The target is a polymerase nucleotidyl transferase domain-containing protein from Candidatus Caldarchaeales, and the chain shown may be only one domain of it. The binder is a nanobody of 123 residues, which meets the target mainly through its three variable loops, CDR1, CDR2 and CDR3. Residues are counted sequentially along each chain, not by an antibody numbering scheme.

Target sequence: MGVAEERKIMRKAAIESAVQAVGLIEKILGPVSAVVIGSYARGDFNQWSDVDLLVISPKFTKNPLNRFEQLIEVLKRYPSLEIIPLTPQDFQRQRKLKTPMAEEATRRGVVIRDELNIFS

The site on the target combines an oily surface with a good deal of negative charge. Helices supply Leu65, Asn66, Phe68, Glu69, Ile72, Leu75 and Lys76; strands supply Asp52, Leu81, Glu82 and Ile84; loops supply Trp48, Asp50, Tyr78, Pro79 and Ser80.

Starting binder sequence: QVQLVESGGGLVQAGGSLRLSCTASGRTFIILAMAWFRQAPGKERDRVSAISRSGGRTWYHDSVKGRFTISRDNAKNTVYLQMNSLKPEDTAVYYCAASGGWHNIRSNRVHYWGQGTQVTVSS

The predicted pose of the binder on its target:
Amino acid sequence: MGVAEERKIMRKAAIESAVQAVGLIEKILGPVSAVVIGSYARGDFNQWSDVDLLVISPKFTKNPLNRFEQLIEVLKRYPSLEIIPLTPQDFQRQRKLKTPMAEEATRRGVVIRDELNIFS
Amino acid sequence: QVQLVESGGGLVQAGGSLRLSCTASGRTFIILAMAWFRQAPGKERDRVSAISRSGGRTWYHDSVKGRFTISRDNAKNTVYLQMNSLKPEDTAVYYCAASGGWHNIRSNRVHYWGQGTQVTVSS
């Protein structure tokens, strides 16, 4: 098995893991939009890379600290997953300001779910 | 709620070493990115080092790179700062800090602070 094929398998496994994690997130928060960003979206990952997952939900609390606690069981099950939890208002602000994260999510993101019609 | 308790500070001669520890209470350590900050007398609190929740990402201020090493032991809910080749300018109160995510800690968005531990490096 060649290096290029191994990288395709690794990326596919990371995306499948993100899909599974989003399924669990939906059981907690209901409909969400979610996109893989970062090294796995760009393709410059290695075996040590965390999977960066942007998750957008109106059910995330106003206090950002509580958002990670809302997802504690997901984070425990998927230890290489770095979740960026935003409300739709948070992401709209990021998009308006054209932050690097919002630009990456819209231009190069791998959309896992889009129940909120954010990435159409 | 997360409580952070630092230990391992003290008086050491220049060239010496110390290891700081920070233990987190509660069940949320595994979801926290961690950092060390320091505040010298008359100066602002400054970020020294940071580590992601998995430990796969680390960051060091240029003034400590090569001398300090951050690590974590998730089984013990503890983050460490190994400080080698200490200099008098490393004298400060060192604070453990935590945030819910690497991106927050990298952006100096700190959600929990420890009480601090004094490190004094004599010449």

In the starting design, CDR1 lays Ile30 against target Lys76 and Ile31 against target Phe68, Ile72 and Leu75. In CDR2, Arg53 hydrogen-bonds to the target's backbone at Leu75, Tyr78 and Leu81, Ser54 hydrogen-bonds to Asp50, and Arg57 forms salt bridges with Asp50 and Asp52. In CDR3, His103 rests on Ile84, while His111 and Tyr112 rest on Leu65. Structures and outcomes alike are computed: each verdict on binding is a prediction read from a modelled interface, not a measurement, and whether any design really binds is unknown. The starting design serves as the first current lead.

What happens with V110I, a swap in CDR3 at a position where the binder's Val110 has no lasting contact with the target?

Prediction: the design is computed to be neutral, about level with the current lead, which stays in place. Ile110 makes no lasting contact either. The likely reason is that the two side chains are both nonpolar and close in size, so little changes.

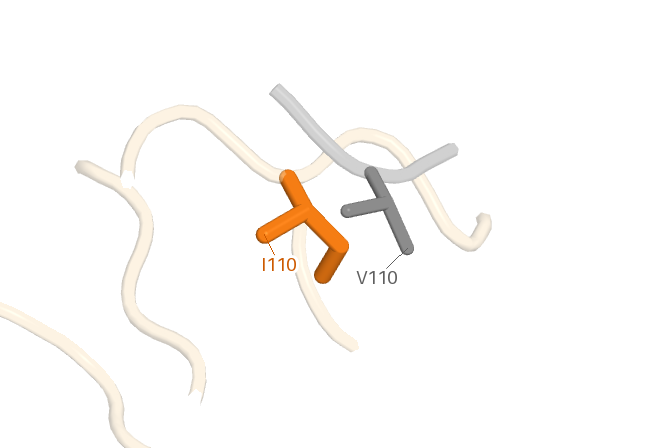
Close-up of V110I, with the old side chain in gray, the new one in orange and any target residues in blue; here no target residue is close enough to be drawn. Here and below, any dashes link polar atoms that lie close in one sampled model; the description keeps to bonds found in a majority of the models.

What does W102Y do, given that the binder's Trp102, in CDR3, only grazes target Glu82?

Prediction: the swap is predicted to weaken binding, so the current lead is kept. Residue 102 now forms a hydrogen bond to Glu82 through its own backbone, a contact that doesn't depend on the tyrosine side chain. Tyrosine is smaller than tryptophan, and the lost bulk may matter more than the added bond, though the contacts don't settle it.

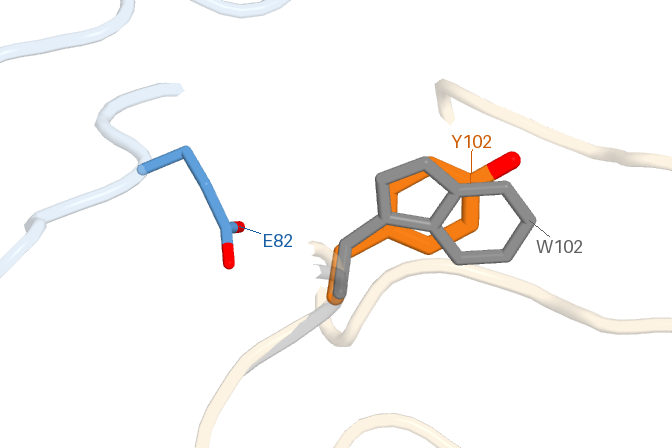
Close-up of W102Y, with target Glu82 drawn.

How does the complex respond to R109E, which reverses the charge at a CDR3 position where the binder's Arg109 has no steady partner on the target?

Prediction: this is a large predicted loss, and the current lead stands. The model gives no trustworthy placement for the new design, so its contacts can't be read. A plausible cause is charge: the target's site already holds several acidic residues, and a glutamate on the binder would tend to be repelled by them.

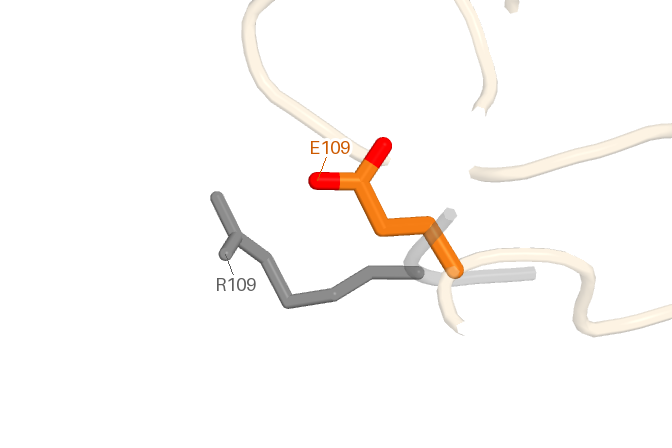
Close-up of R109E; no target residue is close enough to be drawn.

What follows from G101L, which puts an oily side chain in CDR3 where the binder's Gly101 lightly touches target Phe68 and Glu82?

Prediction: the swap is predicted to destabilize the complex by a wide margin, and the current lead doesn't change. Leu101 does settle against Phe68 and Ile84, but the binder's His103 loses its own contact with Ile84. Perhaps the larger side chain takes space that the glycine left open, so new oily contact comes at a neighbor's expense.

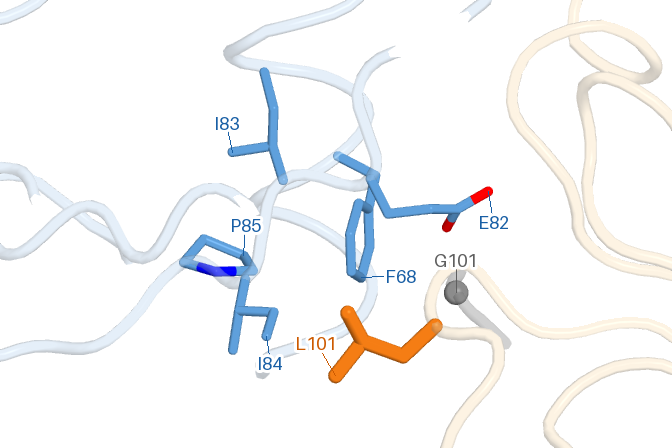
Close-up of G101L, with target Phe68, Glu82, Ile83, Ile84 and Pro85 drawn.

And G101Y, which places a large aromatic ring at the same glycine, with the same light touches on target Phe68 and Glu82?

Prediction: the effect is strongly negative, and the current lead remains. No reliable binding arrangement emerges from the model, so there are no new contacts to interpret. Size is again the simplest explanation, since tyrosine, like leucine, is far bulkier than glycine.

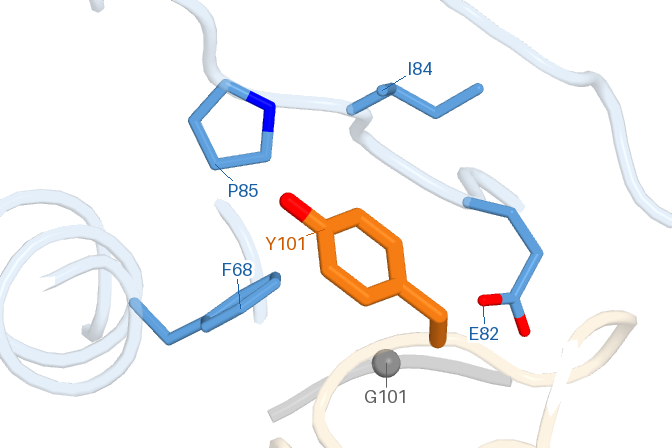
Close-up of G101Y, with target Phe68, Glu82, Ile84 and Pro85 drawn.

What does R53S change in CDR2, where the binder's Arg53 hydrogen-bonds to the target's backbone at Leu75, Tyr78 and Leu81 and also lies against Leu75, Pro79 and Glu82?

Prediction: the swap is computed to be unfavorable, and the current lead holds. Ser53 keeps only slight contact with Pro79 and Glu82, and the hydrogen bonds are gone. Serine is polar but short, so it probably can't reach what the long arginine reaches.

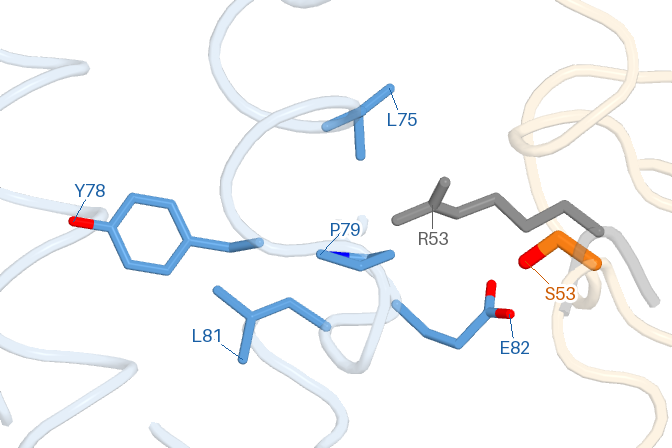
Close-up of R53S, with target Leu75, Tyr78, Pro79, Leu81 and Glu82 drawn.

How does R109E/V110I fare, when neither Arg109 nor Val110 in the binder's CDR3 has a steady contact with the target?

Prediction: the pair is predicted to weaken binding relative to the current lead, which is retained. The drop is plain, though smaller than the one computed for R109E alone. Neither new residue finds a lasting contact, while the binder's Trp102 now lies against target Glu82. The negative charge at 109 is again the likely burden; why the pair loses less is not clear from the contacts.

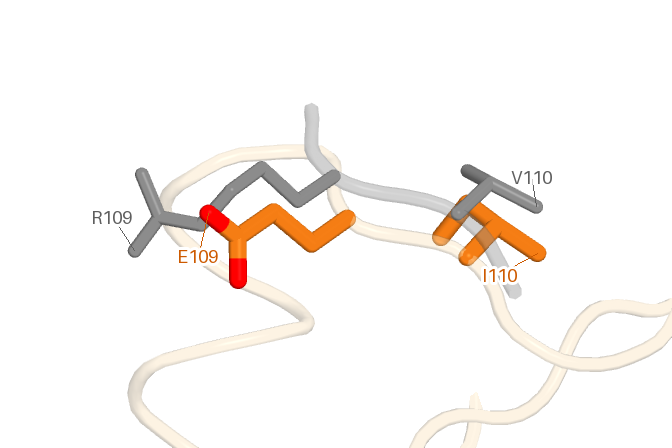
Close-up of R109E/V110I; no target residue is close enough to be drawn.

What comes of R106I, a CDR3 swap of a charged residue for an oily one, where the binder's Arg106 has no steady contact with the target?

Prediction: the swap is predicted to strengthen binding, and this design becomes the current lead. Ile106 has no steady contact with the target either, so the contacts don't explain the gain. The swap removes a positive charge and adds a nonpolar side chain, but which of these matters can't be told.

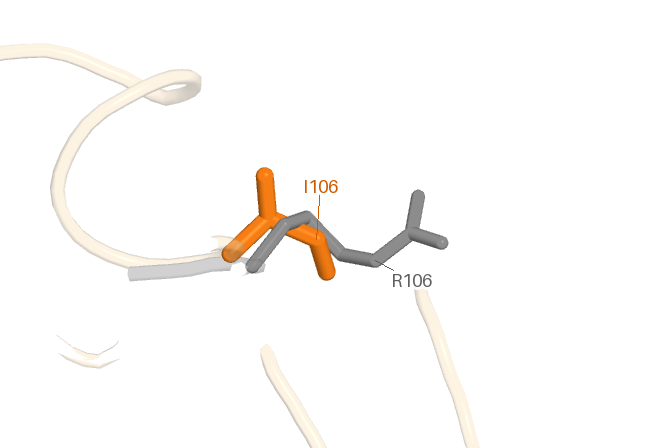
Close-up of R106I; no target residue is close enough to be drawn.

What does S52N bring to CDR2, where the binder's Ser52 just brushes target Asp50 and Glu82?

Prediction: the design comes out about even with the current lead, which is kept. Asn52 hydrogen-bonds to both Asp50 and Glu82 and rests against Glu82, while the binder's His103 loses a hydrogen bond to target Asp52. Asparagine is larger than serine and still polar, which suits the new bonds; the loss at His103 may cancel their benefit.

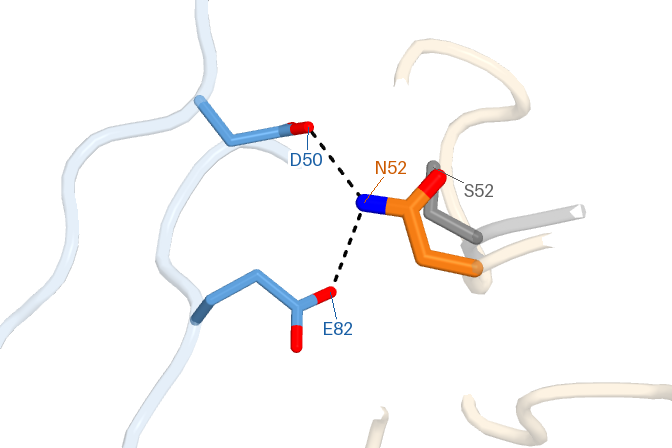
Close-up of S52N, with target Asp50 and Glu82 drawn.

What does H103T do to CDR3, where the binder's His103 hydrogen-bonds to target Asp52 and rests on Ile84?

Prediction: the effect is negative, and the current lead stays. Thr103 has no steady contact with the target, so both of the histidine's interactions disappear. Threonine is smaller and lacks the aromatic ring, which probably leaves it unable to fill the same role.

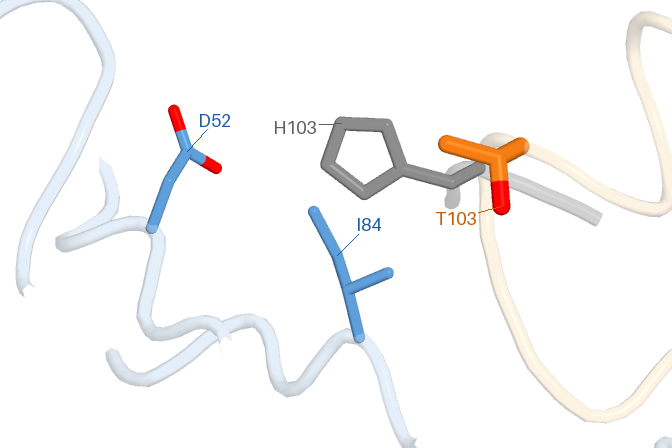
Close-up of H103T, with target Asp52 and Ile84 drawn.

How does G100E play out, when the binder's Gly100, in CDR3, makes only light contact with target Phe68?

Prediction: the swap is predicted to destabilize the complex, and the current lead is unchanged. Glu100 rests on Phe68, and the binder's Arg27 gains a salt bridge with target Glu69, but Arg53 loses its contact with Pro79. A likely drawback is the added negative charge, which is poorly matched to a site rich in acidic residues.

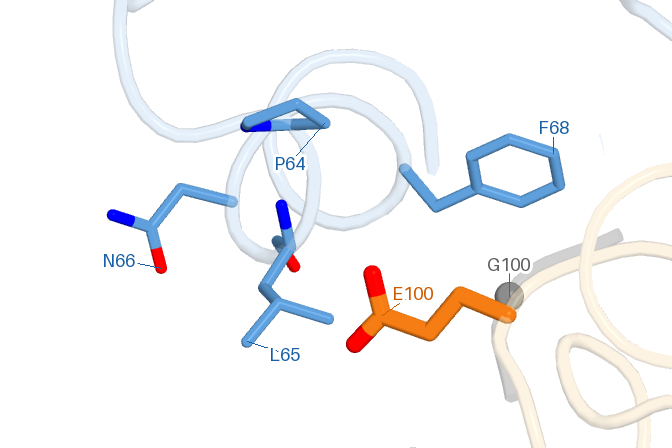
Close-up of G100E, with target Pro64, Leu65, Asn66 and Phe68 drawn.

What does G56A do in CDR2, where the binder's Gly56 sits at the edge of target Trp48 and Asp50 with only light contact?

Prediction: the swap is computed to be favorable, and the design takes over as the current lead. Ala56 touches the same two residues just as lightly, and the binder's His103 even gives up its hydrogen bond to Asp52. The contacts therefore don't account for the gain; all that is certain is that alanine adds one small nonpolar group.

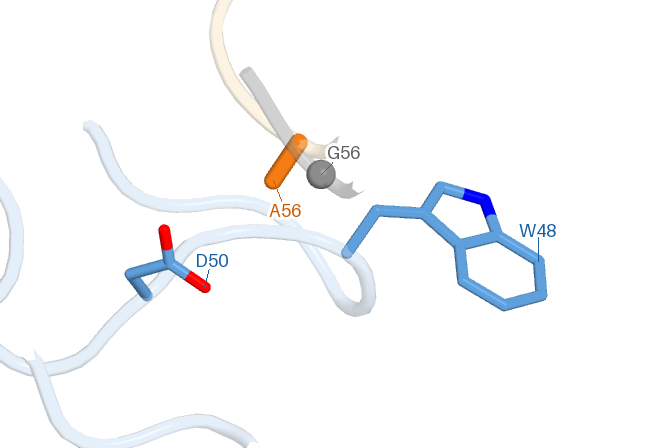
Close-up of G56A, with target Trp48 and Asp50 drawn.

What if two arginines turn acidic at once, in R27D/R53D? The binder's Arg27, in CDR1, lightly touches target Lys76, while Arg53, in CDR2, hydrogen-bonds to the backbone of Leu75, Tyr78 and Leu81 and lies against Leu75 and Pro79.

Prediction: the loss is large, and the current lead stays where it is. The model offers no dependable placement, so new contacts can't be described. Replacing two positive charges with two negative ones probably sets the binder against the target's acidic residues, but this design can't say how much each swap contributes.

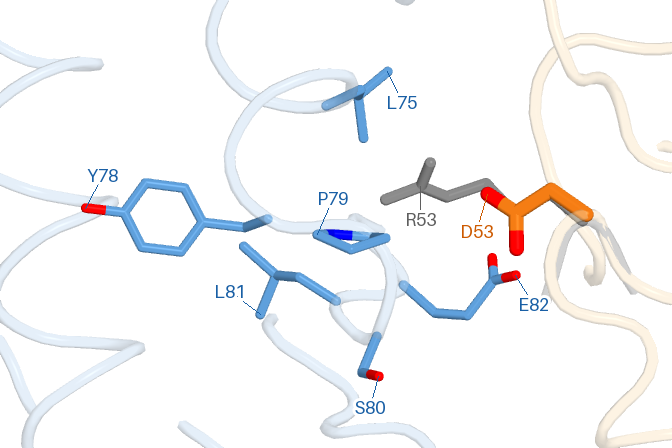
Close-up of R53D, with the variant laid onto the earlier design's pose and target Leu75, Tyr78, Pro79, Ser80, Leu81 and Glu82 drawn.

What does R109H do in CDR3, where the binder's Arg109 now has a slight contact with target Leu65?

Prediction: the swap is predicted to weaken binding, so the current lead carries on. His109 lies against Leu65, displacing His111 from that residue, and Ile31 loses Ile72 and Leu75. In return, Thr28 and Ile30 reach Lys76, and Arg53 adds a hydrogen bond from its backbone to Glu82. One possible reason is charge, as histidine is usually far less positive than arginine.

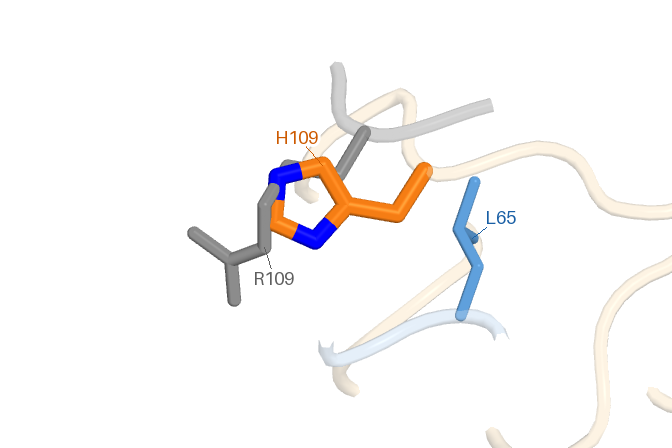
Close-up of R109H, with target Leu65 drawn.

How does L32Y/V110I behave, when the binder's Leu32, in CDR1, has no steady contact with the target and Val110, in CDR3, only skims target Leu65?

Prediction: the pair is predicted to stabilize the complex, and it becomes the current lead. Tyr32 hydrogen-bonds to target Glu69, while Ile110 touches Leu65 as faintly as valine did. Tyrosine's polar hydroxyl, absent from leucine, is a likely source of the gain. V110I alone makes no difference in the starting design, but L32Y is never tried by itself, so the credit isn't proven.

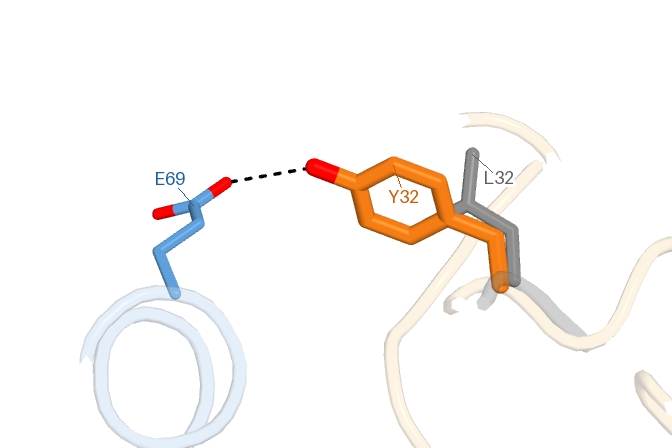
Close-up of L32Y, with target Glu69 drawn.

What is the result of S99P, at a CDR3 position where the binder's Ser99 makes slight contact with target Leu65?

Prediction: the swap is computed to be highly unfavorable, and the current lead is kept. Pro99 touches Leu65 just as slightly, and contacts appear elsewhere: Ile31 on Phe68, Arg53 hydrogen-bonding to the backbone of Pro79, and Trp102 on Glu82. None of this explains the loss; proline's rigid ring may disturb the loop.

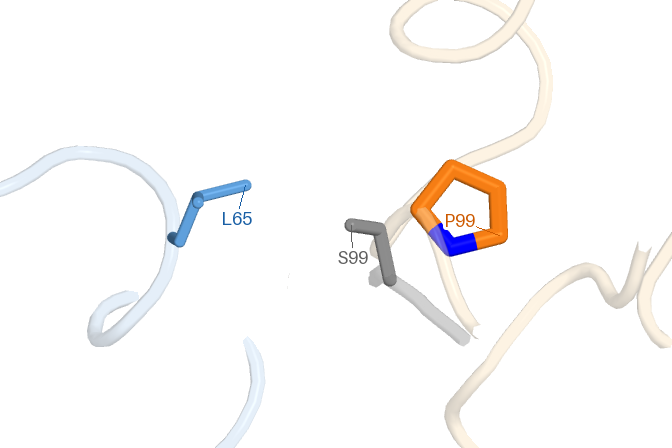
Close-up of S99P, with target Leu65 drawn.

What does R53I do in CDR2, where the binder's Arg53 hydrogen-bonds to the backbone of target Leu75, Tyr78 and Leu81 and lies against Leu75 and Pro79?

Prediction: the effect is strongly negative, and the current lead stays. Ile53 makes only faint contact with Leu75, Pro79 and Glu82. Arg27 gains a salt bridge with Glu69 and Ile30 reaches Lys76, but His111 loses a hydrogen bond to Asn66 and Tyr112 loses one to Glu69. Isoleucine's nonpolar side chain can't form hydrogen bonds, which probably costs the most.

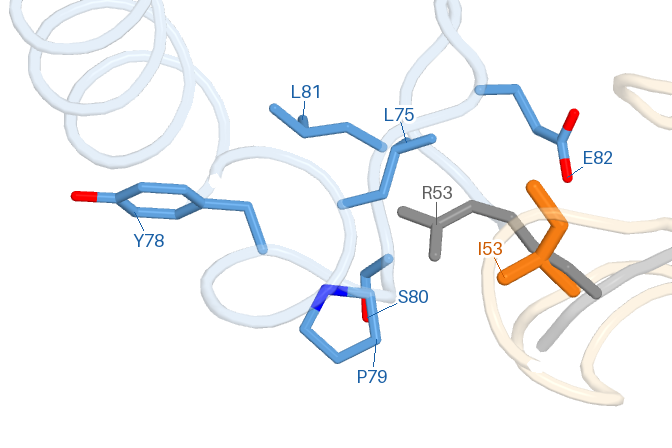
Close-up of R53I, with target Leu75, Tyr78, Pro79, Ser80, Leu81 and Glu82 drawn.

Which design finishes as the best overall? It is the one carrying L32Y, G56A, R106I and V110I together, and its predicted gain over the starting design is large.

Final binder sequence: QVQLVESGGGLVQAGGSLRLSCTASGRTFIIYAMAWFRQAPGKERDRVSAISRSGARTWYHDSVKGRFTISRDNAKNTVYLQMNSLKPEDTAVYYCAASGGWHNIISNRIHYWGQGTQVTVSS

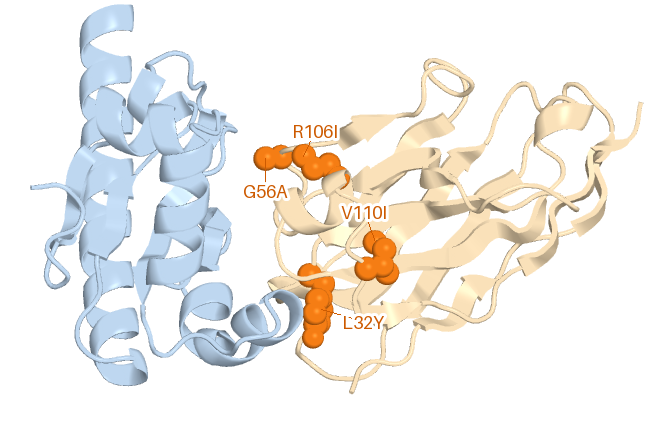
The whole final complex, with the target in pale blue, the binder in pale orange and the side chains that differ from the start shown as orange spheres.

What, then, does this target want from a binder? The predictions favor a long, positively charged, hydrogen-bonding side chain at 53: arginine outdoes serine and isoleucine there, and the double swap containing aspartate also fails. They favor histidine over threonine at 103, beside Ile84, and tryptophan over tyrosine at 102. Tyrosine at 32, facing Glu69, looks promising, though it is tested only alongside Ile110. Ile31 against Ile72 and Leu75, Ser54 with Asp50, Arg57 with Asp52, His111 with Leu65 and Asn66, and Tyr112 with Glu69 complete the modelled interface, but no swap tests them.

Some positions matter without much contact. The predictions favor arginine at 109, isoleucine at 106 and alanine at 56, the last two for reasons the contacts don't show. At 52, serine and asparagine come out level.

What is best avoided? Side chains at Gly101, where both leucine and tyrosine cost a great deal; glutamate at Gly100; and proline at 99. Added negative charge is a poor bet too, since every design that introduces it is predicted to be worse. Finally, new contacts alone are a weak guide: several designs gain some and still lose ground.